The starting design is a 91-residue helical minibinder that lays its second and third helices across a β-sheet of its target, a cytochrome P450 sequence from Pseudomonadota that may represent a single domain. None of the binders described here has been made or assayed, and every structure and effect on binding is computed.

Target sequence: MNELEEVKTCEAQLRLAMLSSDVEGLSALIDEGLVFTGPDGSVLGKAQDLSAHQSGLLKLERLDVLSCDLHRVENMVFTTTKAKLVGRFGDMRIDGIHAYTRLWSRASGQWQVVAGQVGRIA

Starting binder sequence: MSDLLEAIASAKSKEDQIEILKSQLKDLKEAIEQAKELIKQVEKSENSFGKEKKKEIIKGLKIVKKQLKAELKELKKLIKQIEKELKEEKQ

Folding the sequences together gives this model.
Amino acid sequence: MNELEEVKTCEAQLRLAMLSSDVEGLSALIDEGLVFTGPDGSVLGKAQDLSAHQSGLLKLERLDVLSCDLHRVENMVFTTTKAKLVGRFGDMRIDGIHAYTRLWSRASGQWQVVAGQVGRIA
Amino acid sequence: MSDLLEAIASAKSKEDQIEILKSQLKDLKEAIEQAKELIKQVEKSENSFGKEKKKEIIKGLKIVKKQLKAELKELKKLIKQIEKELKEEKQ
Repeated sequence: MNELEEVKTCEAQLRLAMLSSDVEGLSALIDEGLVFTGPDGSVLGKAQDLSAHQSGLLKLERLDVLSCDLHRVENMVFTTTKAKLVGRFGDMRIDGIHAYTRLWSRASGQWQVVAGQVGRIA
Repeated sequence: MSDLLEAIASAKSKEDQIEILKSQLKDLKEAIEQAKELIKQVEKSENSFGKEKKKEIIKGLKIVKKQLKAELKELKKLIKQIEKELKEEKQ
């Protein structure tokens, strides 16, 4: 399985873990040094991202992938995923087309997200 | 890449090829803007692992951006070539 196919699998695993709030699965896919920016512009590290799922602060009801583009660059993979998101982050309703941007690295020995962001695009 | 090449090979006309390539061009421009924005957010972040990890992430993102811009340049050239060929066929 080539690196792009491996990361496609990791993206699918991440989606399922996000939908089910599978903190253990998320932890395996996220680098300890994660920098992630949420739809409200807040910047989260790994612990804060996992805590949002574990506490129920972030709850996703739908994450329907519309497209996923992958770009292999040296030993990394950069992904852009368009998805329909439905859910809630605290008091904020999530309902719209969103773009996830992620940088994946295998430096830890397994594919992990080292940086990412999500923003509403429609 | 092979998905794009397969789509172009399956296209029934140069007009259809141009439409496919322009859609890819739009996606590539969006990816470049997403990379630029992510660099900015990482640069301003306080990260828990210190300066060296931050530098590595930013370096990686800048390499991604550079490669995406090179791909964009090549895609624009291909679109222009196909448009030129189509114009010549209509003369």

On helix 2 of the binder, D27 and E30 form salt bridges with target K82, Q34 hydrogen-bonds to target T101 and Q117, and L38 rests on the target strand from A115 to Q117. Helix 3 sets I57, L61, V64 and L68 against a largely nonpolar surface that includes target V73, F78, L103 and V114. The binder loop joining these helices reaches target E32, G33 and V35. Each variant carries one mutation in the binder and is compared with the baseline, the best design so far.

Introduced into the starting design, S48→K produces no net change in predicted binding. Neither serine nor lysine at this loop position keeps a steady contact with the target, so the added charge has no evident partner. The neighboring contacts shift, with binder F49 leaving target E32 and G33 while binder K53 settles against G33. The mutation is not kept.

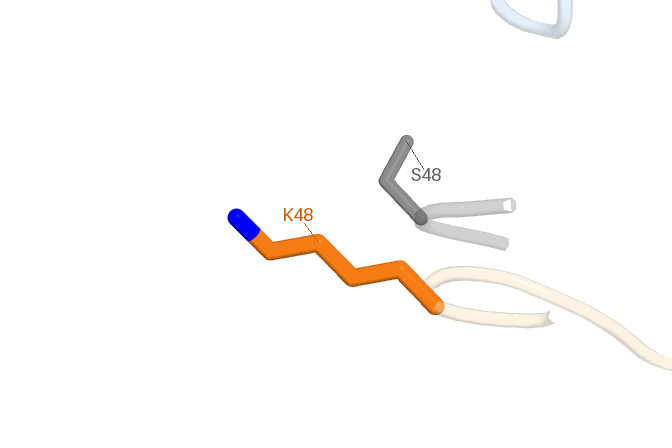
S48→K, with the old binder laid onto the new pose and the old side chain in gray and the new in orange; target residues, blue in the close-ups, are too distant to appear here. Throughout, dashed lines are the polar contacts of just the one model drawn; the description keeps to bonds found in a majority of the models.

When D27→E is introduced into helix 2, predicted binding holds steady. Glutamate is longer by a methylene group but inherits the same surroundings: a salt bridge with target K82 and the like charge of target D69 nearby. The balance of attraction and repulsion seems unaltered, and D27 stays.

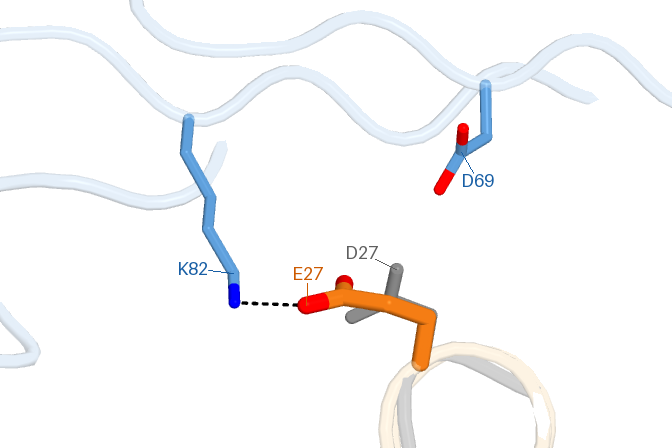
D27→E beside target D69 and K82.

Following Q67→S, the binder is expected to bind about as strongly as before. The glutamine on helix 3 hydrogen-bonds to the backbone of target R72 and lies against V73. The shorter serine retains only the V73 contact, which suggests that the hydrogen bond contributes little overall. The baseline is unchanged.

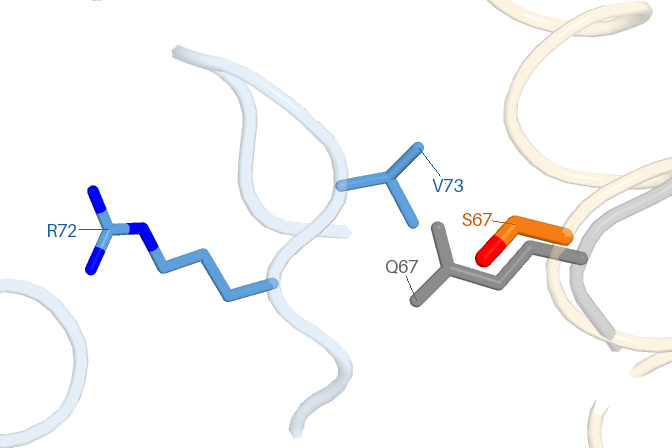
Q67→S with target R72 and V73.

Placed in helix 2, A31→Q makes no appreciable difference to modelled binding. Alanine only grazes target H71, F78 and T80, whereas glutamine reaches far enough to hydrogen-bond to D69 and H71. Meanwhile, binder Q34 loses its packing on target T80, and binder L68 its packing on F78. These losses may cancel the gain, and the alanine is retained.

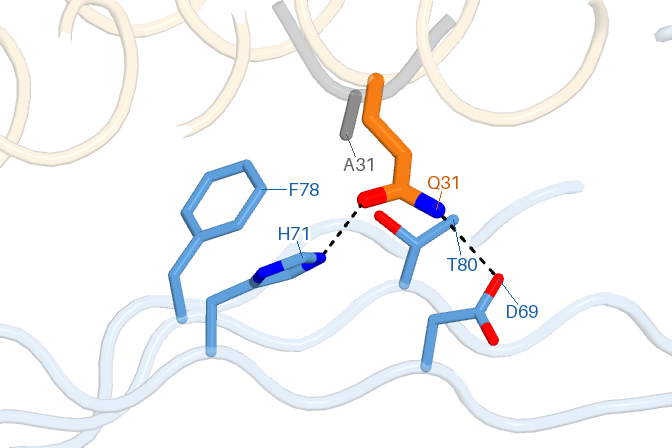
A31→Q among target D69, H71, F78 and T80.

When Q34→W is introduced, computed binding stays about level. Tryptophan preserves the packing on target T80 and T101 and the backbone hydrogen bond to Q117, and its broad ring also covers K82 and A99. It gives up glutamine's hydrogen bond to T101, however. Wider coverage apparently just compensates for the polar contact, and Q34 remains.

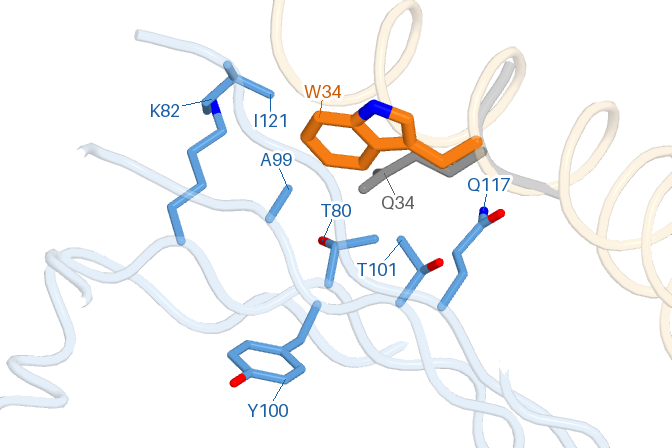
Q34→W with target T80, K82, A99, T101 and Q117 among the surrounding residues.

Following I63→K, the binder is predicted to bind more strongly. The isoleucine on helix 3 lies against target V73 and E74 but offers nothing to the glutamate's charge. Lysine loses the V73 contact, yet its hydrocarbon stem still rests on E74 and its amino group forms a salt bridge with it. Matching the charge of this target loop is the likely benefit, and the variant becomes the baseline.

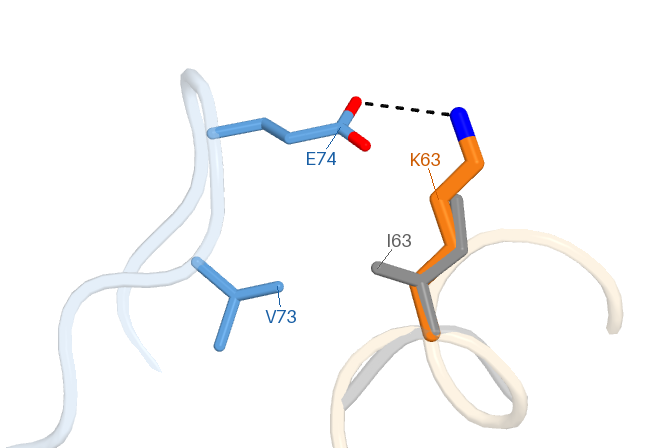
I63→K next to target V73 and E74.

Introduced into this new baseline, I57→G produces a loss in predicted binding. Isoleucine packs on target V114, while glycine, lacking a side chain, makes only marginal contact with L103. Binder E37 also loses its contact with target Q117. Several level variants lose the V114 contact too, so glycine's tendency to destabilize a helix may add to the cost of the missing side chain. I57 is kept.

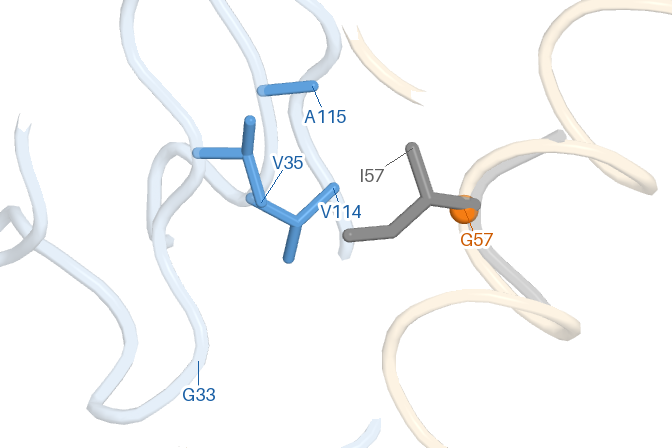
I57→G near target G33, V35, V114 and A115.

When K63→D is introduced, modelled binding declines. The salt bridge and packing with target E74 both disappear, and the short aspartate scarcely reaches V73 or E74. It also puts a negative charge near an acidic residue. Together with the earlier isoleucine, this supports the inference that position 63 benefits from a long, positively charged side chain. The lysine stays.

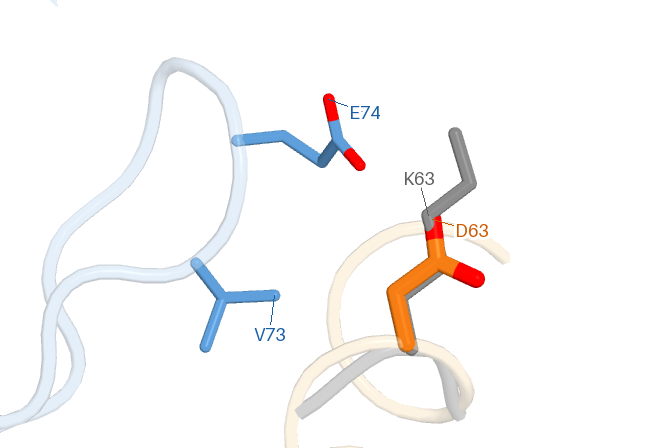
K63→D opposite target V73 and E74.

Following S45→R, the binder is expected to bind more weakly. In the baseline, this loop serine only brushes target V35 and V43, and arginine packs against both. The added contact does not explain the decline, although holding a charged group beside two nonpolar side chains could carry a cost. The mutation is set aside.

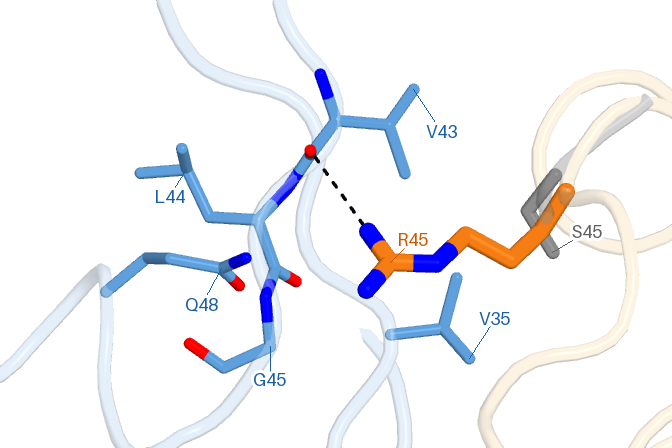
S45→R with target V35, V43, L44, G45 and Q48.

Made in the same loop, F49→Y leaves predicted binding essentially unchanged. Phenylalanine lies on target E32 and G33. Tyrosine, with its extra hydroxyl, instead lies on target G45 and hydrogen-bonds to target Q48. The two placements appear to be of similar value, and the baseline keeps F49.

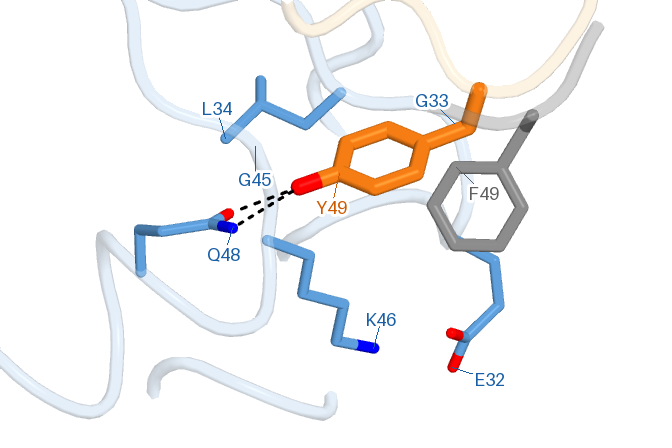
F49→Y with target E32, G33, G45 and Q48 among the residues shown.

When G60→S is introduced into helix 3, computed binding is about the same. Glycine sits at the fringe of contact with target M76 and L103. Serine is large enough to pack on M76, but binder I57 loses its contact with target V114. A small side chain seems to be tolerated without profit, so G60 remains.

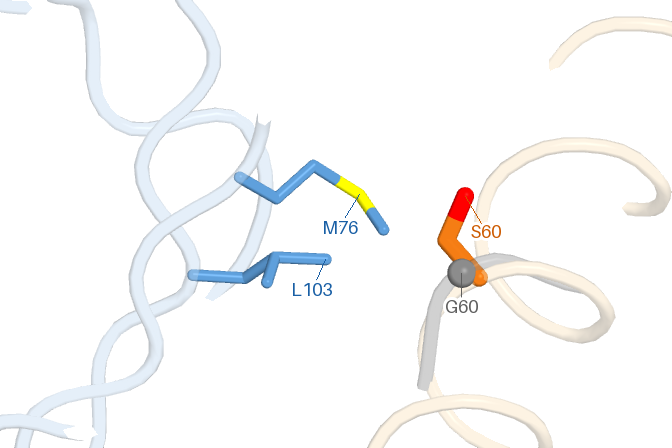
G60→S facing target M76 and L103.

Following G60→F, predicted binding is weaker. Phenylalanine also packs on target M76, but its much larger ring finds no further partner, and binder V42 comes away from target V35. Since serine is tolerated, a plausible reading is that the ring is too bulky for the space and disturbs the seating of the helices. Glycine is again retained.

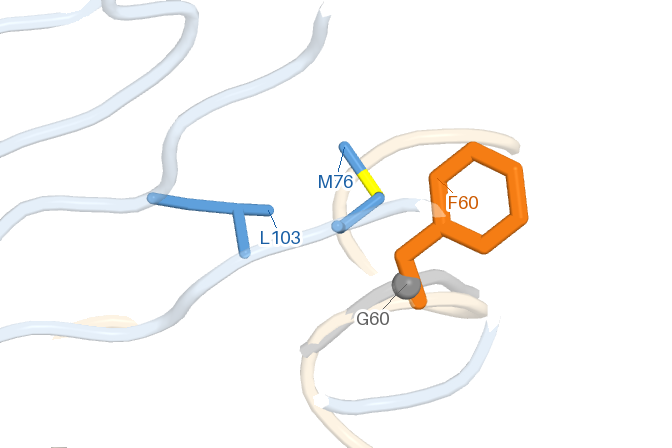
G60→F facing target M76 and L103.

Introduced into helix 2, V42→W lowers the expected strength of binding. Valine packs on target V35, and tryptophan extends that contact to A115. Elsewhere, binder E71 gains a hydrogen bond to target H71, while binder Q34 loses its packing on T80. The contacts give no clear reason for the decline, though changes so far away hint that the binder shifts to accommodate the ring. V42 stays.

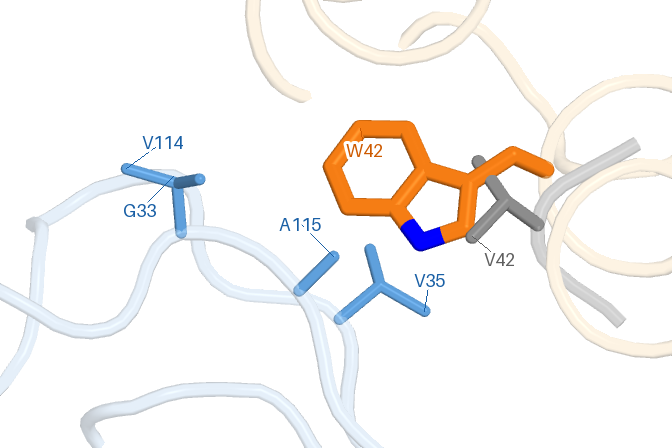
V42→W near target G33, V35, V114 and A115.

When Q67→L is introduced, predicted binding falls. Leucine cannot hydrogen-bond to the backbone of target R72 and makes only glancing contact with R72 and V73. Serine lacks that bond too without penalty, so the cause may lie in the lost V73 packing or in a wider rearrangement. Binder E30 trades its salt bridge with target K82 for contact with I121, binder F49 reaches V114, and binder Q34 gives up its T80 contact and its bond with Q117 while gaining a bond to the A99 backbone. The baseline keeps Q67.

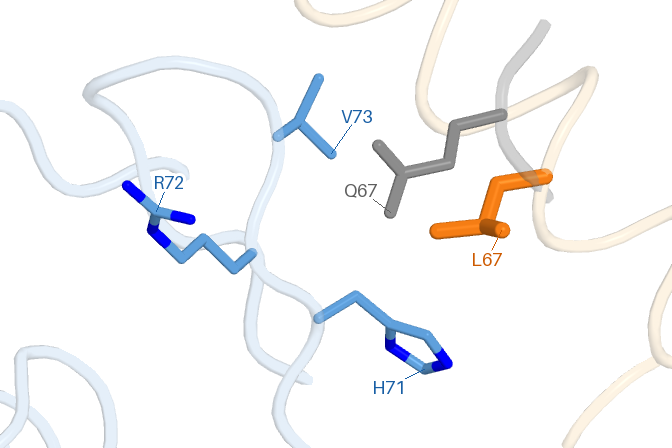
Q67→L beside target H71, R72 and V73.

Following E30→V, modelled binding is stronger. The glutamate's salt bridge with target K82 is replaced by nonpolar packing of valine on target I121. Binder D27 still pairs with K82, now packs against it, and is no longer close to the like charge of D69. Binder Q34 moves onto target A99 and hydrogen-bonds to its backbone, at the expense of its T80 contact and a bond to T101. One acidic partner seems sufficient for K82, leaving position 30 better used for a hydrophobic contact. This variant becomes the baseline.

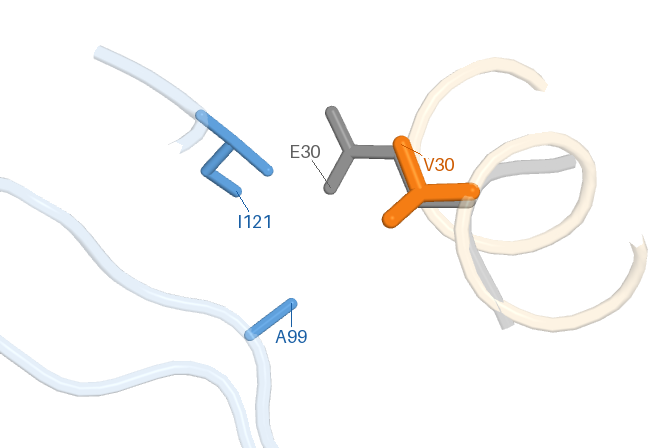
E30→V with target A99 and I121, the old binder laid onto the new pose.

Introduced into that baseline, L38→Q produces a gain in predicted binding. Leucine packs on target A115 and G116. Glutamine keeps these contacts, extends them to Q117, and hydrogen-bonds to the side chain of T101 and the backbones of T101 and G116. Binder Q34, a helical turn away, also gains bonds to T101. The amide probably succeeds because it satisfies polar groups that leucine can only cover. The mutation is carried forward.

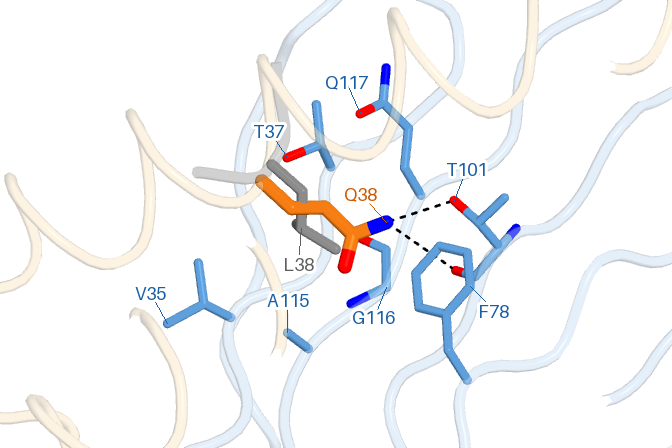
L38→Q with target T101, A115, G116 and Q117 among the residues shown.

When S48→L is introduced, expected binding holds steady. In the current baseline the loop serine rests on target G33, and leucine does the same without finding another partner. As with lysine earlier, a larger side chain at this position seems to add nothing, and S48 is kept.

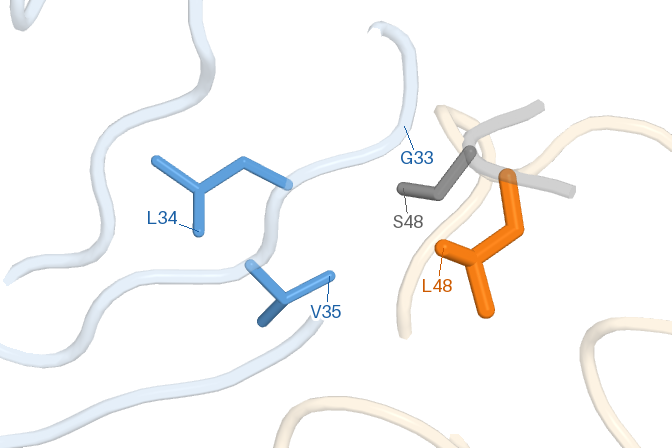
S48→L near target G33, L34 and V35.

The best design overall combines I63→K, E30→V and L38→Q. It is predicted to bind far better than the starting design, and its interface is modelled with confidence.

Final binder sequence: MSDLLEAIASAKSKEDQIEILKSQLKDLKVAIEQAKEQIKQVEKSENSFGKEKKKEIIKGLKKVKKQLKAELKELKKLIKQIEKELKEEKQ

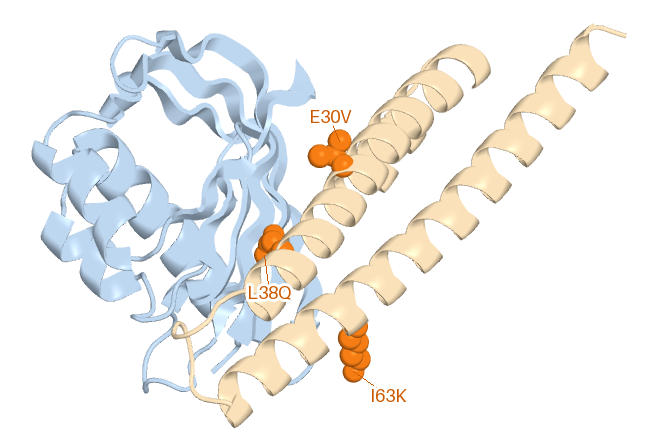
The final complex, with the target in pale blue, the binder in pale orange and the side chains that differ from the start as orange spheres.

For this target, the predictions favor a binder that matches each part of the surface in kind. On helix 2, glutamines at positions 34 and 38 supply hydrogen bonds around target A99, T101 and G116, a compact hydrophobic residue at 30 meets target I121, and an acidic residue at 27 pairs with target K82. On helix 3, a long, positively charged side chain at 63 complements target E74. The nonpolar I57, L61, V64 and L68 cover target H71, V73, F78, L103 and V114, although of these binder positions only 57 is probed by mutation.

The predictions disfavor glycine at binder position 57, aspartate at 63, leucine at 67, and bulky replacements at 42, 45 and 60, where the original smaller residues fare better. The substitutions tried at loop positions 48 and 49 make little difference. Extra contact alone is a poor guide here, since the predicted gains come from side chains whose charge, polarity or hydrophobicity suits the target groups they face.